The target is a superinfection exclusion protein. Its site combines nonpolar side chains, exposed backbone and many acidic residues, spread across strands, loops and helices.

Target sequence: MKLRVWHIPQVPGKPFYISVNDIREAKKVMDILAAYDLFQLENNIKPDFCNTSGVQQWDEQRNEWYDWDIETEDDYFNNVDEYLENDEEIQKFSEELFSQLKGAVG

Starting minibinder, 65 residues: NLPSKKRARTMLRRLVYNFAKMIKYNKDKEELVKMARRLIIYAAAYGGIEPEQLLKDLDELVAAQ

Predicted structure:
């Protein structure tokens, strides 16, 4: 299934799109872009920090993108951050990424 | 243009996630207030209420710090 991240660096604004192979890659890309936006803010490269992002799936039958969701055995998710909140590898990746920022506590 | 209600909810949830990251990893008070204002605006739009009193309340609470 085709997946893409949409990322708006500053709401309200145009989305930037990144093709990804799976939802774990999507989450990493979303956090990379968020952390880099915050890094740019703290280094006076970006004047404001108000970004958002999400994931879309391609519907082969309708030839259109739709917002990603997933149904598991016991749950339904439509938010990537919630879906992966207990994934230890993803959480560690994000912590290491954001820990580069000035306000991080060790 | 504001997004559809479903899209607005998705945007809000990630905005909240990013706000939490700023609280934990940046702690810049001015930028936290700017982002809080955006959260209020989008949440009010999603809920169909006027945000003006909430924005005023935020500004007053911040000034009292």
């Amino acid at each position: 299934m085709k997946l893409r991240v949409w990322h708006i660096p500053q709401v309200p604004g145009k989305p930037f799109y990144i093709s990804v192979n799976d939802i774990r890659e999507a989450k990493k890309v979303m956090d990379i872009l968020a952390a880099y936006d915050l890094f740019q803010l703290e280094n006076n490269i970006k004047p404001d920090f108000c970004n958002t992002s999400g994931v879309q799936q391609w519907d082969e039958q309708r030839n259109e993108w739709y917002d990603w969701d997933i149904e598991t055995e016991d749950d339904y998710f439509n938010n990537v951050d919630e879906y992966l909140e207990n994934d230890e590898e993803i959480q560690k990746f994000s912590e290491e990424l954001f820990s580069q920022l000035k306000g991080a506590v060790g | 243009n504001l997004p559809s209600k479903k899209r607005a909810r998705t945007m809000l949830r990630r905005l909240v996630y990013n706000f939490a990251k700023m609280i934990k990893y940046n702690k810049d008070k001015e930028e936290l207030v700017k982002m809080a204002r955006r959260l209020i605006i989008y949440a009010a739009a999603y809920g169909g209420i006027e945000p003006e009193q909430l924005l005023k309340d935020l500004d007053e609470l911040v000034a009292a710090q």

The binder's first helix runs past target Trp6, Thr52 and Phe98, while its second lies by the loop carrying target Asp48, Phe49 and Cys50. All structures and binding effects here are computed, not measured.

Binder Arg13 forms a salt bridge with target Glu82, and Tyr17 hydrogen-bonds to target Lys27 and Asp31. How do Arg13 to His and Tyr17 to Lys together affect the binder?

Result: The mutant probably falls far below the starting design. No reliable pose emerges, but losing those polar contacts may be the cost.

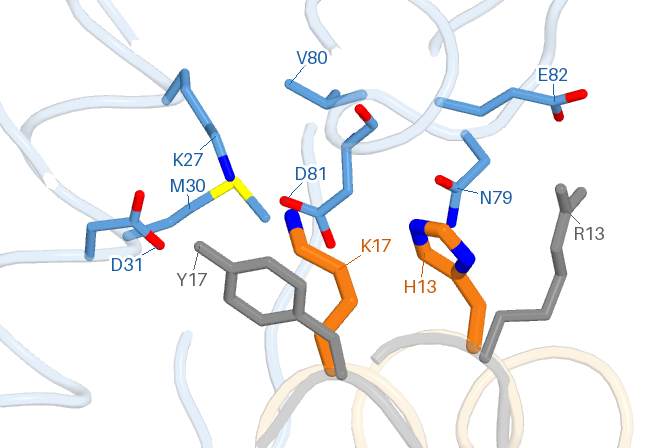
Arg13 to His and Tyr17 to Lys, overlaid on the earlier pose near target Asp31 and Glu82, with old side chains gray, new ones orange and target residues blue. These views use one predicted model apiece and draw its polar contacts as dashes; some don't hold up in repeat predictions, and the text doesn't count them.

Binder Arg7 rests on target Trp6 and pairs with Asp67. Does Arg7 to Val, with Tyr17 to Thr, raise, lower or preserve binding?

Result: It lowers predicted binding. The pose is uncertain, though both shorter side chains may fail to reach the old partners.

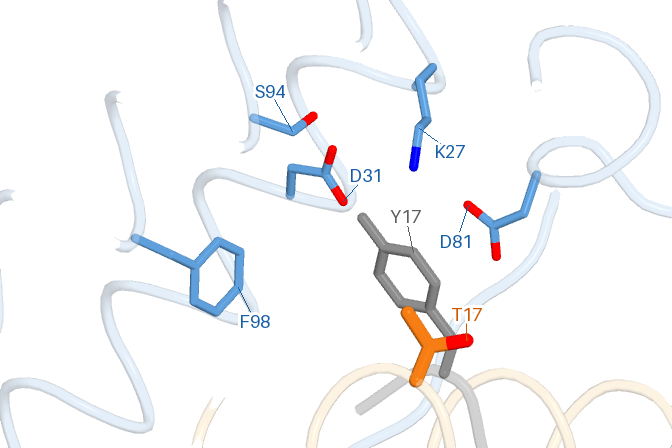
Tyr17 to Thr, near target Lys27, Asp31 and Asp81.

Binder Met11 sits against target Trp6, Val11 and Thr52. Is Met11 to Lys harmful or helpful?

Result: Very harmful, by prediction. No dependable pose is found, but this largely nonpolar patch probably suits a charge poorly.

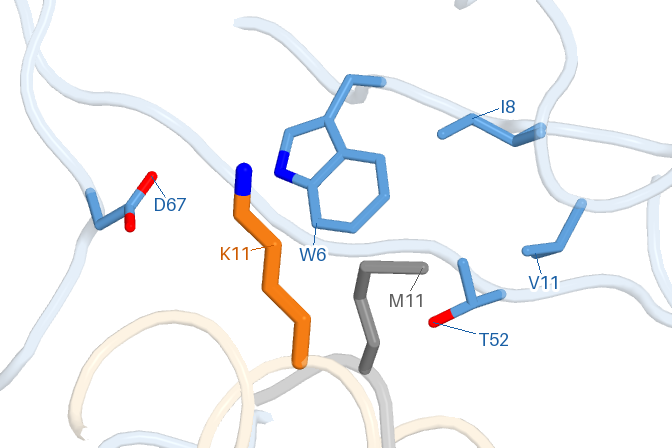
Met11 to Lys, near target Trp6, Val11 and Thr52.

Binder Lys21 lies against target Phe98. Is it true that Lys21 to Ser would impair recognition?

Result: True, predicted recognition is greatly impaired. The placement is unresolved, but serine is probably too short to reach the ring.

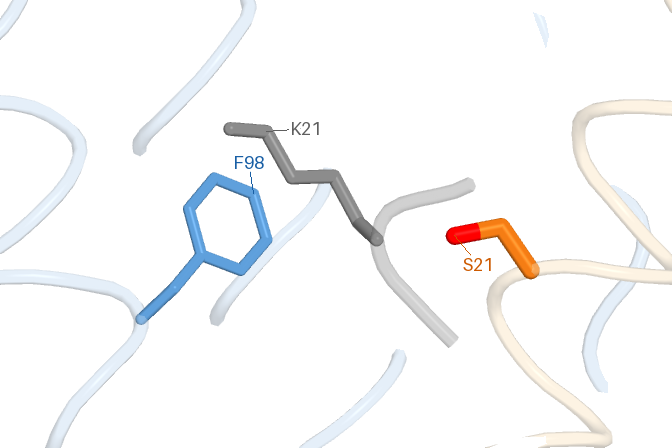
Lys21 to Ser, overlaid on the earlier pose beside target Phe98.

Binder Met22 and Met35, one on each helix, both contact target Phe49. How does a mutant with Met22 to Leu and Met35 to Glu compare?

Result: It probably underperforms the start. Its pose is unclear, though glutamate may sit badly by that ring and the acidic target Asp48.

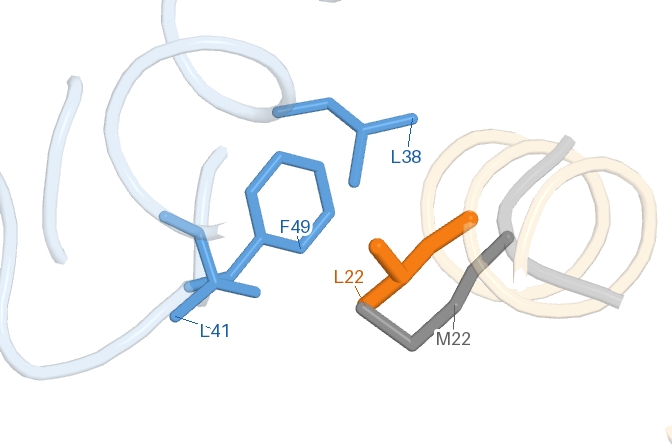
Met22 to Leu, near target Leu38, Leu41 and Phe49.

Binder Lys24, late in the first helix, only grazes target Gly103. Does Lys24 to Arg raise, lower or preserve binding?

Result: It lowers predicted binding and leaves no trustworthy pose. The charge is unchanged, and the contacts offer no explanation.

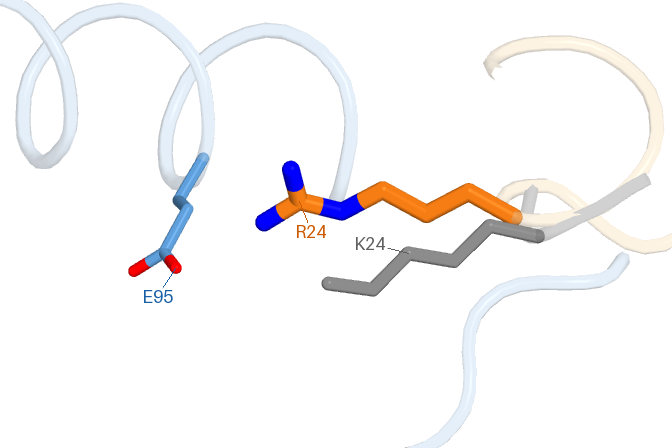
Lys24 to Arg, overlaid on the earlier pose near target Glu95.

Binder Asn18 hydrogen-bonds to target Asn51, while Glu31 touches target Leu41 near Asp48. Are Asn18 to Asp and Glu31 to Arg together harmful or helpful?

Result: Very harmful in the model, with no settled pose. Aspartate cannot donate hydrogen bonds as asparagine does, which may contribute.

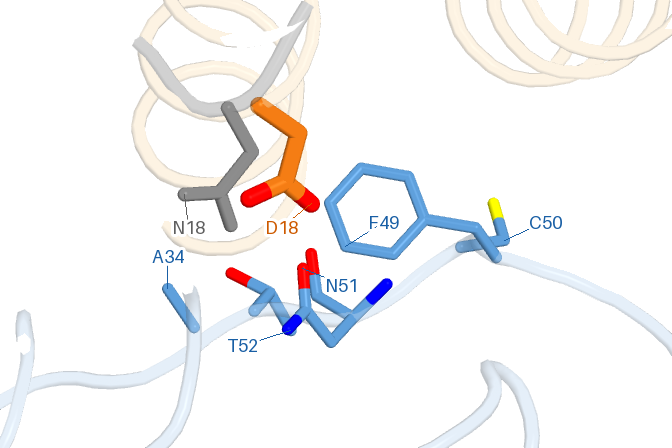
Asn18 to Asp, overlaid on the earlier pose near target Phe49 and Asn51.

Binder Met35 leans on target Phe49. Would Met35 to Leu alone impair recognition?

Result: Yes, predicted recognition suffers greatly. The geometry is uncertain, but branched leucine may not fit where flexible methionine does.

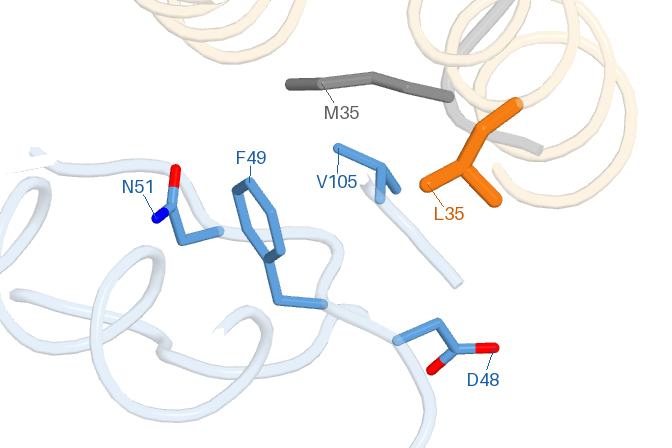
Met35 to Leu, near target Asp48 and Phe49.

Binder Met11 and Leu15 share target Thr52, and Leu15 also meets target Cys50. How do Met11 to Ile and Leu15 to Asn affect the binder?

Result: It probably underperforms the start by far. No clear pose emerges, though asparagine may give up useful nonpolar packing.

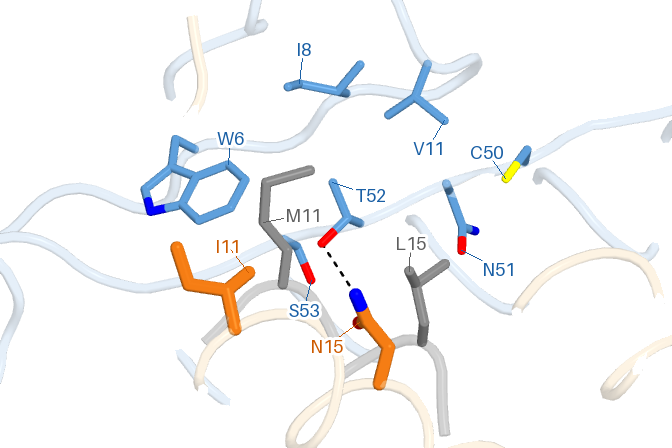
Met11 to Ile and Leu15 to Asn, near target Trp6, Cys50 and Thr52.

Lys27, in the binder's loop, brushes target Gly103 and Val105. Does Lys27 to Ile raise, lower or preserve binding?

Result: It lowers expected binding. The pose is unreliable, and such faint contacts do not explain the loss.

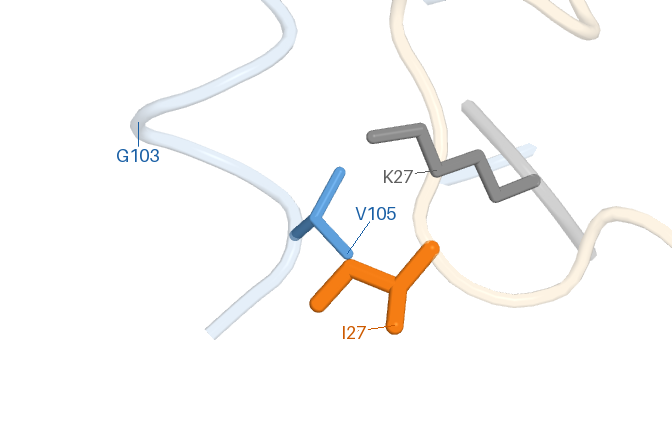
Binder Lys27 to Ile, near target Gly103 and Val105.

Binder Met11 occupies the patch around target Trp6, whereas Phe19 has no steady target contact. Are Met11 to Ile and Phe19 to Ser together harmful or helpful?

Result: Very helpful, by prediction, and this becomes the best design so far. The pose shifts: Ile11 meets target Trp6 and Ile8 and keeps the backbone hydrogen bond to Thr52, while Ser19 skims target Phe49. Binder Thr10 gains a hydrogen bond to target Asp67, and binder Arg14 trades one to the backbone of target Met30 for one to that of Ser53.

Isoleucine may fit the patch better, or removing phenylalanine may let the helix settle. Neither earns the credit alone, especially as Ile11 fares poorly alongside Asn15.

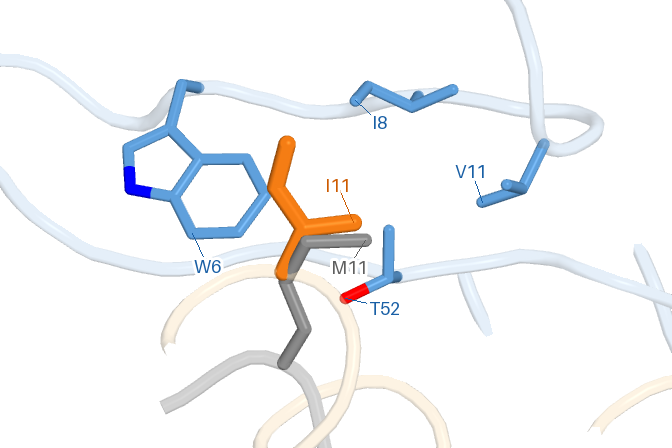
Met11 to Ile, near target Trp6, Ile8 and Thr52.

Binder Ile11 now touches target Trp6 and Ile8, and Met35 touches target Leu41, Asp48 and Phe49. Would Ile11 to Leu with Met35 to Gln impair recognition?

Result: Yes, modelled recognition is impaired. Leu11 loses target Ile8 and Gln35 loses target Leu41, suggesting poorer nonpolar packing.

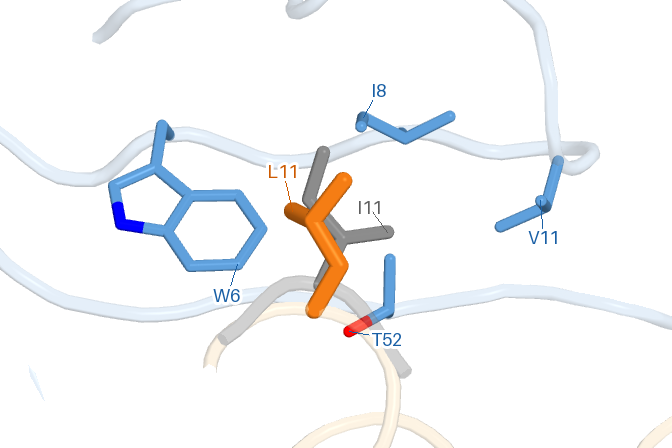
Ile11 to Leu, near target Trp6 and Ile8.

Binder Met22 nestles among target Asp37, Leu38 and Phe49. How does Met22 to Tyr compare with the best design so far?

Result: It probably underperforms. Tyrosine reaches target Phe98 and hydrogen-bonds to Asn51 and the Ala34 backbone, but bonds to target Glu95 and Glu42 disappear elsewhere. The larger ring may displace its neighbours.

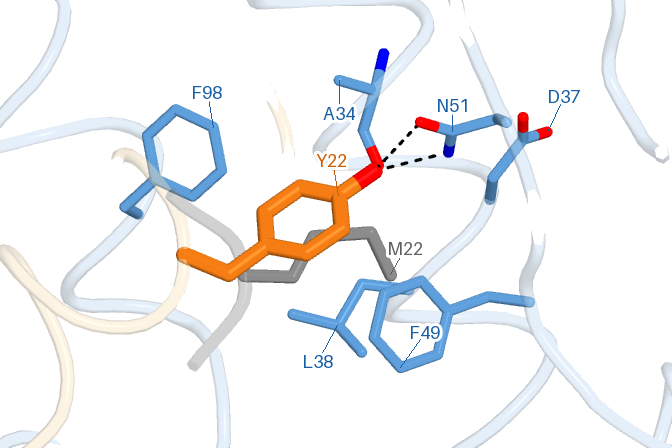
Met22 to Tyr, near target Ala34, Phe49 and Asn51.

Binder Lys21 now forms salt bridges with target Asp31 and Asp81, besides touching Phe98. Does Lys21 to Phe raise, lower or preserve binding?

Result: It lowers computed binding. The ring contacts target Asp31, Ala34, Ser94 and Phe98, which apparently cannot make up for the salt bridges.

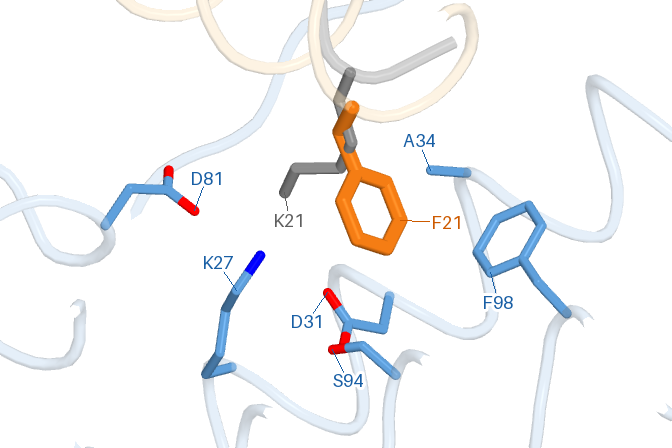
Lys21 to Phe, near target Asp31, Asp81 and Phe98.

Leu39, on the binder's second helix, lies against target Asp48, Phe49 and Cys50. Is Leu39 to Asn harmful or helpful?

Result: Helpful in the model, and the substitution is kept. Asparagine still touches target Cys50 and hydrogen-bonds to the Phe49 backbone. An amide probably suits this loop's exposed backbone better than a hydrocarbon does.

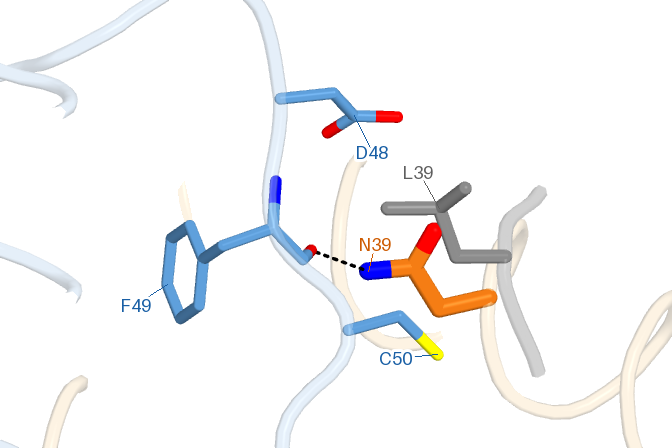
Leu39 to Asn, beside target Asp48, Phe49 and Cys50.

Asn26, in the binder's loop, hydrogen-bonds to target Glu42 and touches Gly103. Is it true that Asn26 to Ala would impair recognition?

Result: Not true; predicted recognition improves, and the substitution is carried forward. Alanine hardly reaches target Leu38 and Glu42, but binder Leu15 and Asn18 gain contact with target Thr52, and binder Met22 with target Asp37. A smaller residue may let the first helix sit closer.

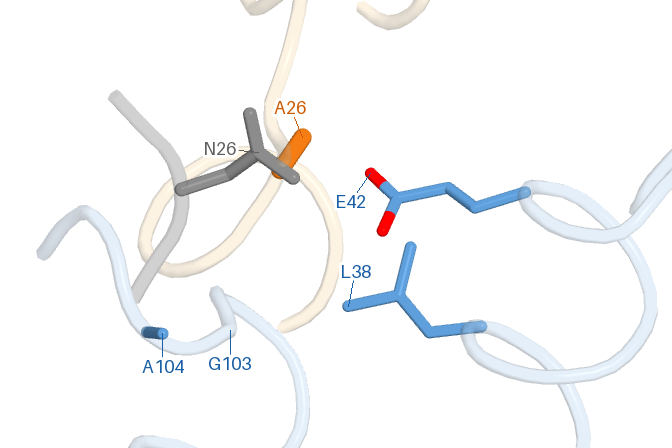
Asn26 to Ala, near target Leu38, Glu42 and Gly103.

Binder Arg13 now only grazes target Asn78, while Tyr17 hydrogen-bonds to target Asn79 and Glu82. How do Arg13 to Lys and Tyr17 to Arg affect the binder?

Result: The mutant probably matches the best design so far, and is not kept. Lys13 makes no steady contact, while Arg17 touches target Asn79 and forms a salt bridge with Glu82, perhaps offsetting the lost hydrogen bonds.

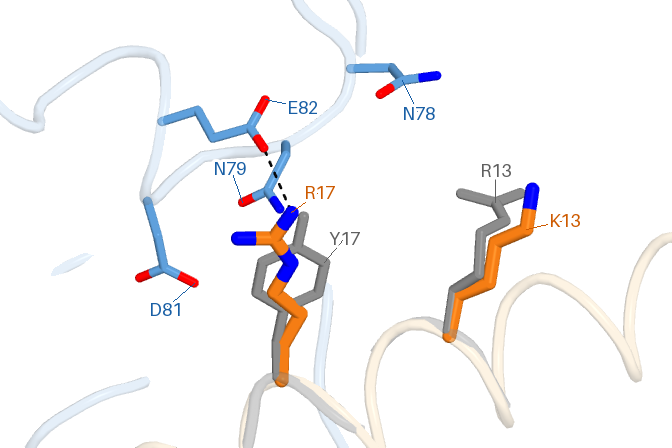
Arg13 to Lys and Tyr17 to Arg, near target Asn78, Asn79 and Glu82.

The best design overall carries Met11 to Ile, Phe19 to Ser, Leu39 to Asn and Asn26 to Ala. It is predicted to bind far better than the start, with a confidently modelled interface.

Final sequence: NLPSKKRARTILRRLVYNSAKMIKYAKDKEELVKMARRNIIYAAAYGGIEPEQLLKDLDELVAAQ

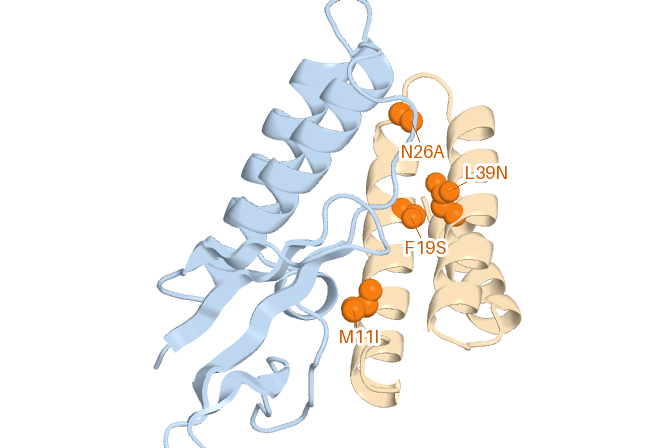
The final complex, with the target pale blue, the binder pale orange and side chains that differ from the start as orange spheres.

What does this target want from a binder? The predictions favor nonpolar packing flanked by polar contacts. Binder Ile11, favored together with a small Ser19, covers target Trp6 and Ile8. Binder Leu15 meets target Cys50 and Thr52, and flexible methionines at 22 and 35 flank target Phe49.

Around these, the favored design pairs binder Arg7, Arg14 and Lys21 with target aspartates. It uses amides at 18 and 39 to hydrogen-bond along the target stretch from Asp48 to Ser53, a long polar side chain at 17 (tyrosine, or perhaps arginine) to reach target Glu82, and a small residue at 26.

The predictions disfavor lysine at binder position 11, serine or phenylalanine at 21, tyrosine at 22 and leucine at 35. They also disfavor arginine at 24 and isoleucine at 27, for reasons the contacts leave unclear.